# Mutating a minibinder against the Flavobacteriales protein Ves

The target is Ves (various environmental stresses-induced protein), possibly a single domain of it: MKYIKISKQHITPSIWDGGKTFEYFIYPPETNYAKRDFLFRISAASIEKEPSIFTRFENFQRFLVMLDNDLNIRRNDKIEHYSQQDVFVFDSNDEIVSHSLGNDFNVMVSKSVAFSKVEILTEFNHSIADFIFVFAKVETEIQLNNQKITLEVDDLLVIENLSQQEISVKSQQKIICSFIKI

The starting design is a 72-residue minibinder: SSKTLKATVLLVLNDYGGEPQGFIFDFGVENEDESKLEAELREYIEEFVAYLIRQFERQQERLKNGEKEPDH

Here is the predicted structure of the unmutated complex.
């Protein structure tokens, strides 16, 4: 397996009318968010205006975790609330009006992808995922197999495991773990 | 038993009409075959640097053309 640690300060954000987005990873690497030609995308966003209307598009499942606030939304005419300990799972074509400002962690996955999962954990062992993402909400030291890695706040560890070897992660703090099998 | 190789890469982009931009990334590889570690690490670094440069160029083109970024 191979990995890269990516810090938020080294990402140039995309700035839009209601906030900004930091794209940590897009796959395949030649694809583009605006074209919707990607299989999956890992990002963080700062929502700076209320209300915020989420962009609608087809063929994706989305996972969202609030980092510093709760999420209060209207989703398809229903009022919903999510805490910072929840993984909000929704369709890219859902009608969402958010009344929450703050930062979120976001995973977009094409419905053509065989398997995807996002969980908040302190540890995991053995994964068949081709890609594993570990996001630090707070500074943490992790044990990745026999290696120690320090993640600062808003760091993403990208683990590419195409050989499907056994991957073990233990963390001192809760981490947002994303698992994707192509 | 698996073997590891690690690198920290500092990338500085110069001469884009502004202040130099520095990027720091940590890379690692793990393989049972120690003879493959250097090549795998080098290839991974090269692929990621090419990706970063492409993304930086796309953003500079958008800024020069006044293009809006996609919403959340």
């Amino acid at each position: 397996m191979k990995y890269i640690k990516i810090s938020k300060q080294h990402i140039t954000p995309s700035i839009w009318d209601g906030g900004k987005t930091f794209e940590y990873f897009i796959y395949p690497p030649e694809t583009n968010y605006a074209k919707r030609d990607f299989l999956f995308r890992i990002s963080a966003a700062s929502i700076e205006k209320e209300p915020s209307i989420f962009t609608r598009f087809e063929n994706f499942q989305r996972f969202l975790v609030m980092l510093d606030n709760d999420l209060n939304i209207r989703r398809n005419d229903k009022i919903e609330h999510y805490s910072q300990q929840d993984v909000f799972v929704f369709d890219s074509n859902d009608e969402i009006v958010s009344h929450s400002l703050g930062n979120d962690f976001n995973v977009m996955v094409s419905k053509s992808v065989a398997f995807s999962k996002v969980e908040i954990l302190t540890e995991f062992n053995h994964s068949i995922a081709d890609f594993i993402f570990v996001f630090a909400k707070v500074e943490t030291e992790i044990q990745l197999n026999n290696q120690k890695i320090t993640l600062e706040v808003d760091d993403l560890l990208v683990i590419e495991n195409l050989s499907q070897q056994e991957i073990s992660v233990k963390s001192q703090q809760k981490i947002i773990c994303s698992f994707i099998k192509i | 038993s698996s073997k590891t190789l690690k690198a920290t890469v500092l990338l500085v982009l110069n001469d884009y009409g502004g202040e130099p931009q520095g990027f720091i990334f940590d890379f690692g590889v793990e393989n049972e075959d120690e003879s493959k570690l250097e090549a795998e690490l080098r290839e991974y670094i090269e692929e990621f640097v090419a990706y970063l440069i492409r993304q930086f160029e796309r953003q500079q083109e958008r800024l020069k053309n006044g293009e809006k970024e996609p919403d959340h």

The site has three parts. The binder's second strand pairs with the target's N-terminal strand through backbone hydrogen bonds to M1, Y3 and K5. The binder's helix covers target I4 and I6 and continues past target E23, I26 and P29. Finally, the binder's C-terminal loop reaches a patch around target W16, Y33 and D104.

All structures and binding effects here are model predictions, and experiments might show something different. Each step makes one mutation in the best design so far and is compared with that design.

## Step 1: D71N

Q: What happens when D71, in the binder's C-terminal loop, becomes asparagine?

A: Predicted binding is improved, and D71N is carried forward. Like the aspartate, N71 rests on target W16 and hydrogen-bonds through its backbone to Y33. It adds contact with target T55 and a hydrogen bond to the I53 backbone, while binder E69 gains a backbone bond with target I15. An amide can donate a hydrogen bond where a carboxylate cannot, which probably suits this spot.

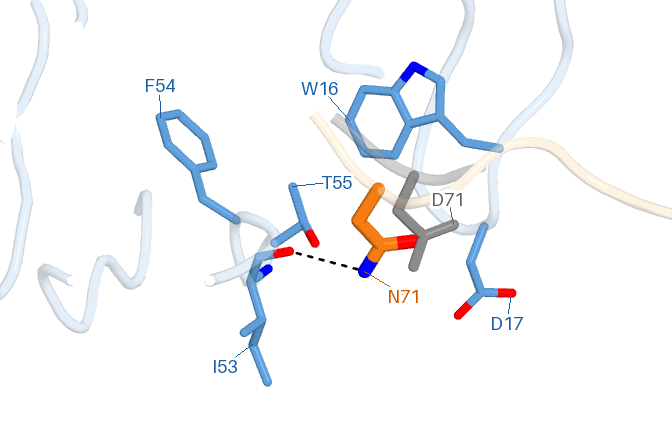
D71N, with the old side chain in gray, the new one in orange, and target W16, D17, I53, F54 and T55 in blue. Each close-up shows one of several predicted models, with close polar atoms joined by dashes; some don't hold up in repeat predictions, and the text doesn't count them.

## Step 2: F23L

Q: How does leucine compare with phenylalanine at position 23 of the binder's second strand?

A: Computed binding stays about level, so F23 remains. Both side chains lie against target H10, suggesting that this contact does not require an aromatic ring.

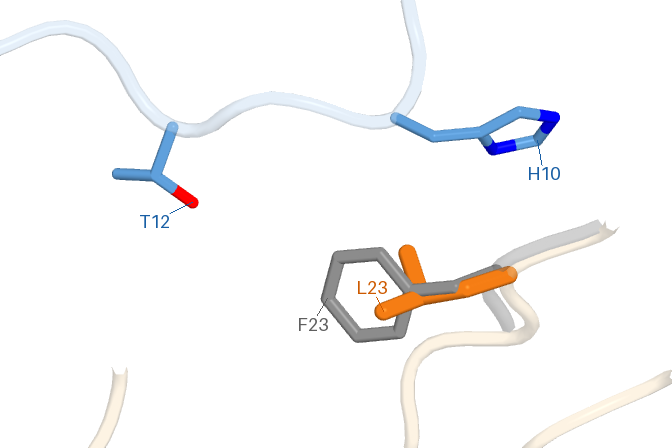
F23L beside target H10 and T12.

## Step 3: R58K

Q: R58K exchanges one positive side chain for another in the binder's helix. What is the effect?

A: Predicted binding is essentially unchanged, and R58 stays. In the best design so far, the arginine touches target N32, whereas lysine hydrogen-bonds to the backbone of target P29 and T31. Binder Y51 and Q55 gain bonds to the target backbone, but binder Q59 and E69 lose theirs. The gains and losses may cancel.

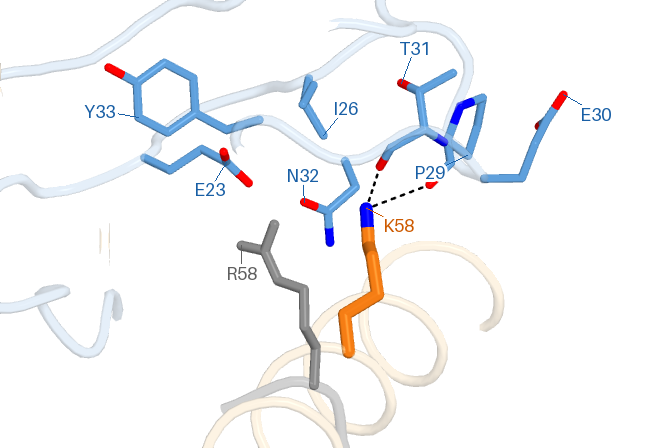
R58K with target E23, I26 and the stretch from P29 to Y33.

## Step 4: F25W

Q: What follows when F25, on the binder's second strand, is enlarged to tryptophan?

A: Computed binding goes down, and F25 is retained. Phenylalanine contacts target I4, I6 and H10. Tryptophan keeps the two isoleucines but loses H10, and binder Q59 loses its hydrogen bond to the target P13 backbone. The larger ring system seems to fit this surface less well.

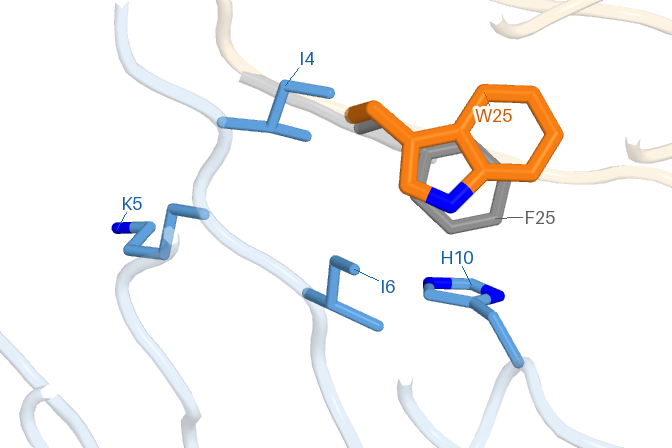
F25W with target I4, K5, I6 and H10.

## Step 5: E30M

Q: Binder E30 lies at the far end of the paired strand. How does methionine fare there?

A: There is little change in predicted binding, so the mutation is not kept. Both residues pair their backbone with target M1. Methionine gives up the glutamate's hydrogen bonds to target N145 and Q165 and instead settles against Y3, L144 and Q147. New packing plausibly makes up for the lost polar contacts.

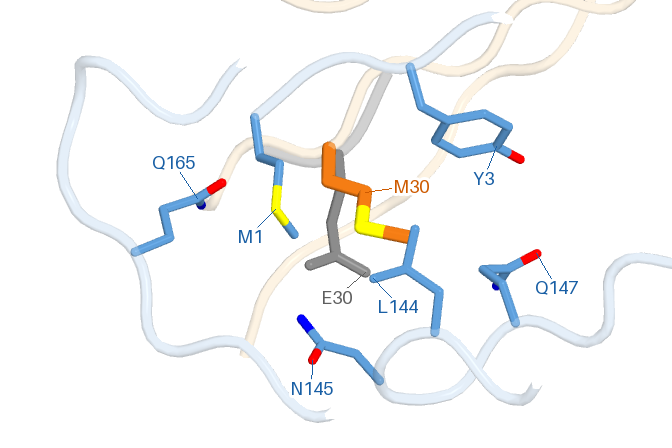
E30M among target M1, Y3, L144, N145, Q147 and Q165.

## Step 6: D26F

Q: What does D26F, in the middle of the binder's second strand, do?

A: Predicted binding is greatly reduced, and D26 stays. The aspartate pairs its backbone with target K5 and forms a salt bridge with that lysine. Phenylalanine cannot supply the charge, a likely cause of the drop. The variant cannot be placed reliably on the target, so its contacts are unknown.

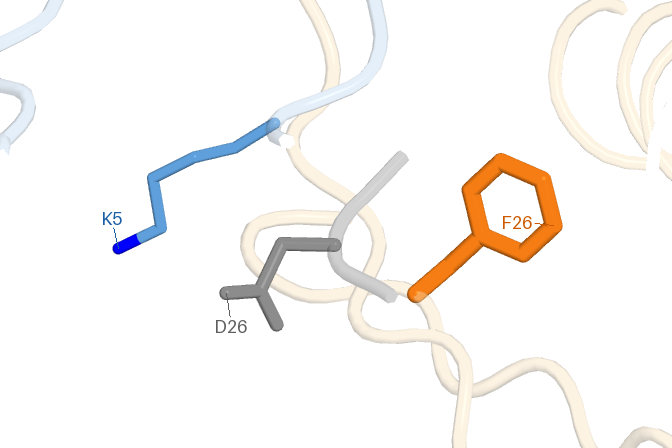
D26F near target K5, with the variant laid onto the earlier design's pose.

## Step 7: I24S

Q: I24S puts a small polar side chain on the same strand. How does the design respond?

A: Computed binding holds roughly steady, and I24 remains. Serine touches target H10 as isoleucine does, so hydrophobic bulk appears to matter little here.

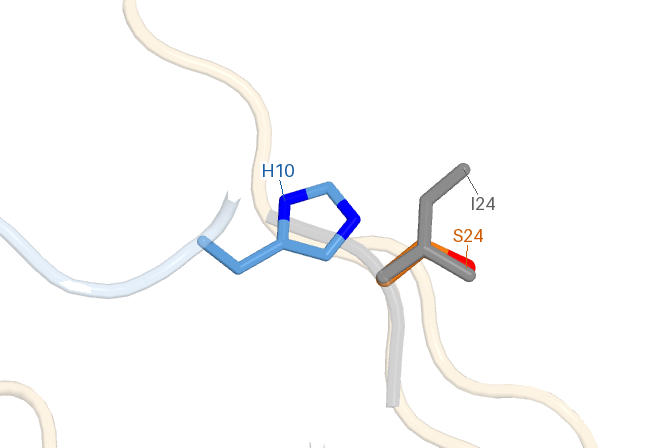
I24S next to target H10.

## Step 8: K68H

Q: What comes of replacing K68, in the binder's C-terminal loop, with histidine?

A: Predicted binding is about the same, so K68 stays. The lysine's salt bridge with target D17 disappears, and histidine only grazes target I15. Binder N71 trades packing on target T55 for a hydrogen bond, and binder Q59 loses its bond to target P13. This salt bridge seems to contribute little on balance.

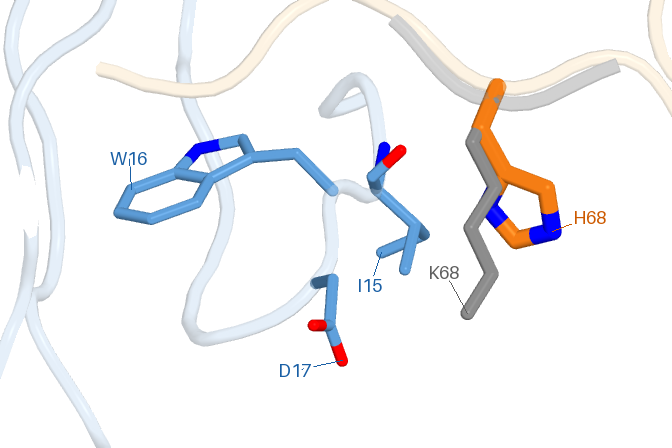
K68H with target I15, W16 and D17.

## Step 9: L52K

Q: L52K introduces a positive charge into the binder's helix. What is the result?

A: Computed binding goes up, and L52K joins D71N. Leucine has no lasting contact with the target, and lysine only brushes target H10 and I11. Elsewhere, binder Q55 gains a hydrogen bond to target E23, and binder E47 meets target P29, though it also nears the like-charged E160. Binder K6 and F25 lose packing on target Q147 and I4, respectively. The benefit may come indirectly from a shift of the helix, but these mixed changes leave the cause open.

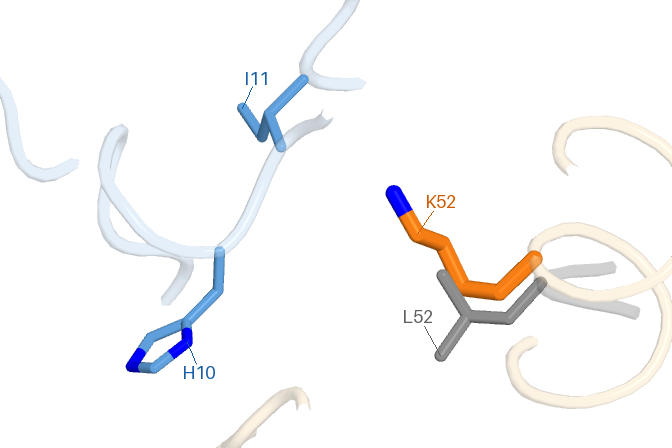
L52K near target H10 and I11.

## Step 10: Q59I

Q: Farther along the helix, what happens when binder Q59 becomes isoleucine?

A: The mutation improves predicted binding and is carried forward. Both residues lie against target T12, whose methyl group may be better matched by a nonpolar neighbor. Binder Q55 gains a hydrogen bond to the target E23 backbone and binder K68 gains contact with target W16, while binder R58 loses a bond to the target E30 backbone.

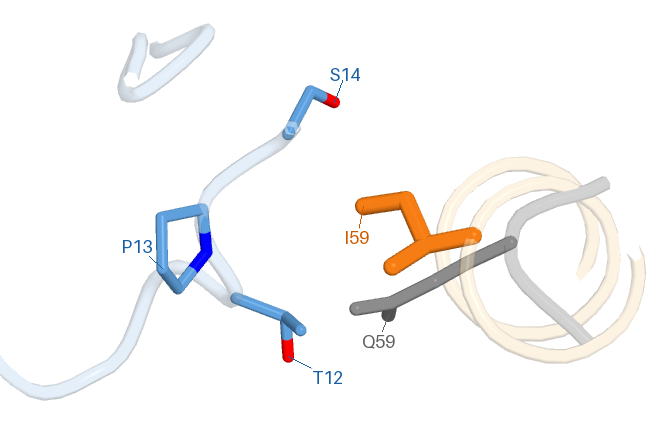
Q59I with target T12, P13 and S14.

## Step 11: P70Q

Q: How does glutamine compare with proline at position 70 of the binder's C-terminal loop?

A: Predicted binding is reduced, so P70 stays. Proline sits against target Y33 and A34. Glutamine leaves them to hydrogen-bond with target R36 and touch T55, and binder H72 loses its backbone pairing with that threonine. Proline's nonpolar ring and restricted backbone probably help seat the loop in a way the new bonds do not replace.

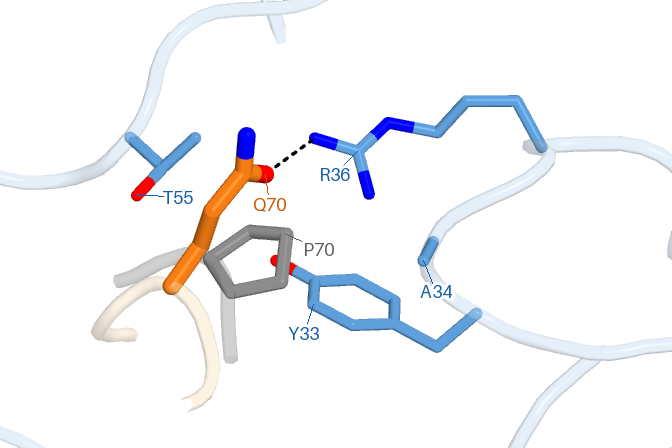
P70Q with target Y33, A34, R36 and T55.

## Step 12: H72W

Q: What is the effect of changing the binder's C-terminal residue, H72, to tryptophan?

A: Computed binding drops, and H72 is retained. Histidine nestles among target W16, A45, I47, F54, D104 and N106, hydrogen-bonding to D104. Tryptophan keeps several of these neighbors and reaches target L64, but loses A45, N106, the D104 hydrogen bond and the backbone pairing with T55. Binder E69 also loses its salt bridge with target R41. The pocket appears to prefer the smaller, more polar ring.

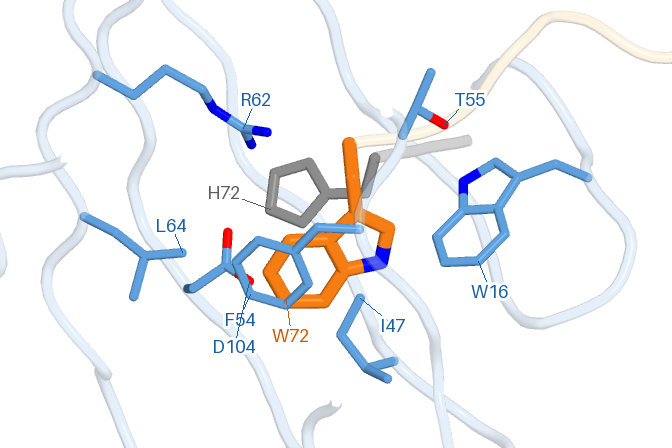
H72W among target W16, I47, F54, T55, R62, L64 and D104.

## Step 13: Y51I

Q: Y51I swaps an aromatic side chain in the binder's helix for a branched aliphatic one. How does it fare?

A: It lowers predicted binding, so Y51 remains. Tyrosine spans target I26 and P29 and hydrogen-bonds to E23, while isoleucine keeps only P29. Binder E47, R54 and Q55 lose contacts too. Tyrosine's reach and hydroxyl group probably help hold this part of the helix against the target.

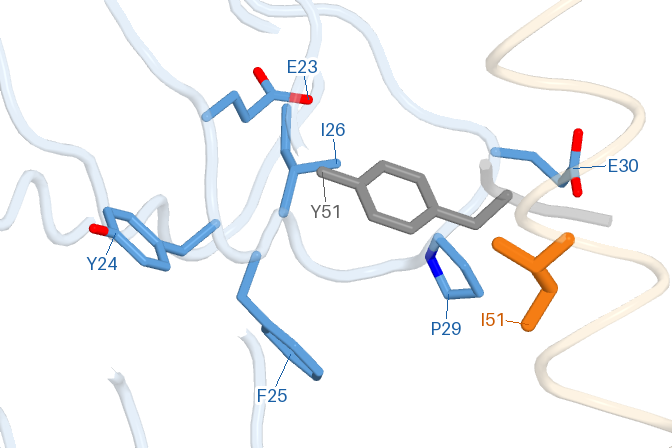
Y51I with target E23, Y24, F25, I26, P29 and E30.

## Step 14: D26L

Q: Leucine resembles aspartate in shape. What happens when it replaces binder D26?

A: Computed binding falls steeply, and D26 is kept. L26 makes no consistent target contact, so both the salt bridge and the backbone pairing with target K5 are gone. Binder K6, V29 and K68 also lose contacts, while N71 finds new ones at target S14 and T21. Since leucine and phenylalanine both do so poorly, the missing carboxylate is a likelier explanation than size.

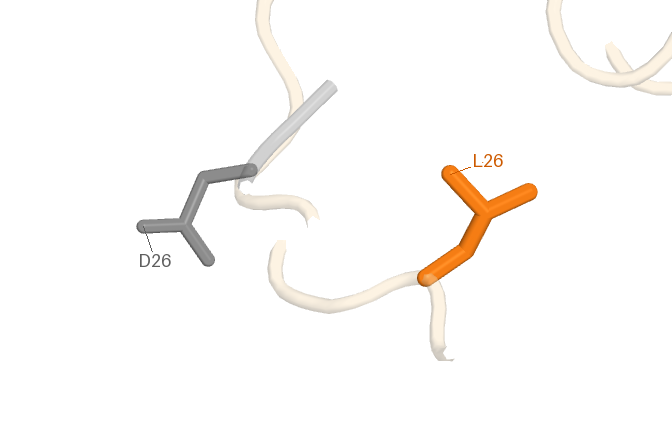
D26L, with the old binder laid onto the new pose and no target residue near enough to draw.

## Step 15: F25V

Q: Valine is common in strands. How does it do in place of binder F25?

A: Predicted binding is sharply reduced, and F25 stays. In the best design so far, phenylalanine contacts target I6 and H10, whereas valine only skims I4 and K5. Binder I24 loses its backbone hydrogen bond to target H10, and binder E47 leaves target P29. Together with F25W, this suggests a narrow size preference, with valine too short and tryptophan too bulky.

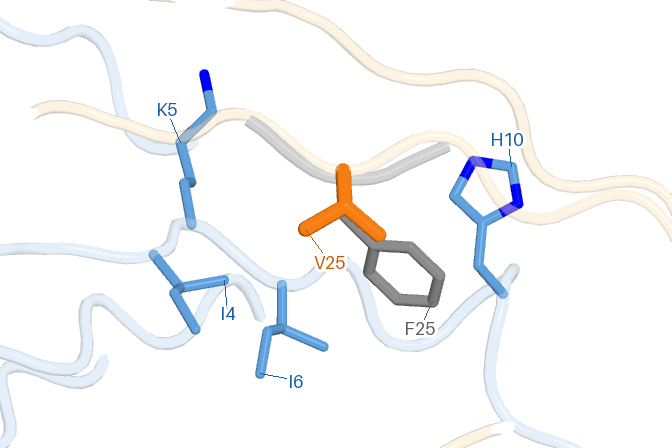
F25V with target I4, K5, I6 and H10.

## Step 16: G17K

Q: What happens when G17, in the loop before the binder's second strand, becomes lysine?

A: Computed binding rises, and G17K is carried forward. Neither residue makes sustained contact with the target. Binder Y51 gains contact with target F25, but that is elsewhere in the interface, and the contacts do not explain how the mutation helps.

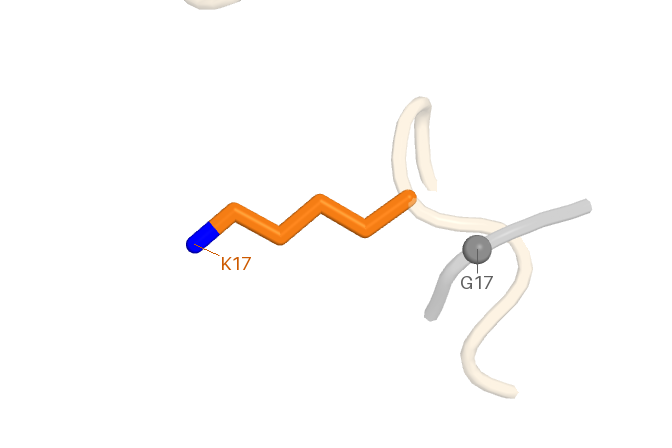
G17K, with no target residue near enough to draw.

## Step 17: E30Q

Q: E30Q removes the charge from binder position 30 while preserving its shape. What follows?

A: Predicted binding is practically unchanged, so E30 remains. Glutamine keeps the backbone pairing with target M1 and the hydrogen bonds to N145 and Q165, and adds one to N146. Glutamate, methionine and glutamine all fare alike, suggesting that the shared backbone contact matters more than the side chain.

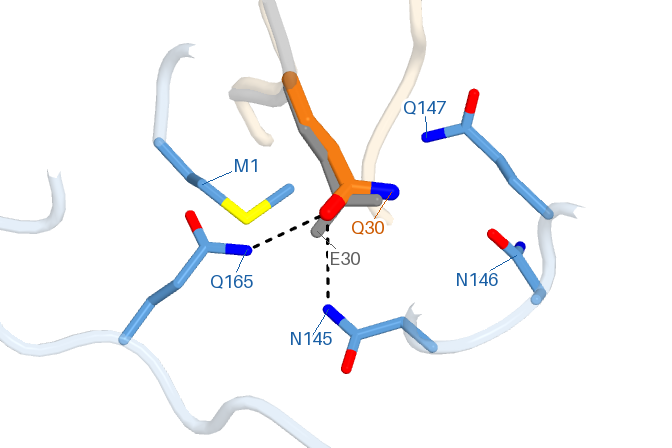
E30Q with target M1, N145, N146, Q147 and Q165.

## The design with D71N, L52K, Q59I and G17K

The best design overall carries these four mutations. Its predicted binding is far better than that of the starting design, and its interface is modelled with confidence.

Its sequence is: SSKTLKATVLLVLNDYKGEPQGFIFDFGVENEDESKLEAELREYIEEFVAYKIRQFERIQERLKNGEKEPNH

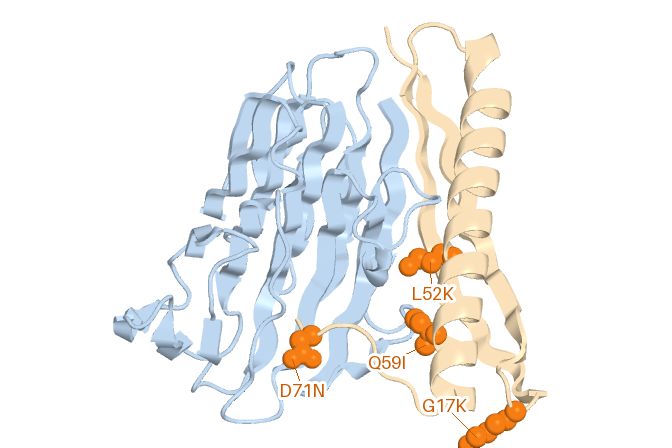
The whole final complex, with the target in pale blue, the binder in pale orange, and the side chains changed by G17K, L52K, Q59I and D71N as orange spheres.

## What this target wants from a binder

Along the paired strand, the predictions favor aspartate at binder position 26, facing target K5, and phenylalanine at 25, against target I6 and H10. On the helix, they favor tyrosine at 51, linking target E23 to the I26 and P29 surface, and isoleucine at 59 against target T12. In the C-terminal loop, they favor proline at 70 beside target Y33, asparagine at 71 to bond with the target I53 backbone, and histidine at 72 to reach target D104. Lysines at binder positions 17 and 52 are also favored, for reasons that remain unclear.

Binder positions 23, 24, 30, 58 and 68 tolerate the replacements tried. The mutations most costly to predicted binding put a hydrophobic residue at 26 or shrink 25 to valine. Tryptophan at 25 or 72, isoleucine at 51 and glutamine at 70 are also best avoided, since the predictions favor a close match of shape and polarity at these positions.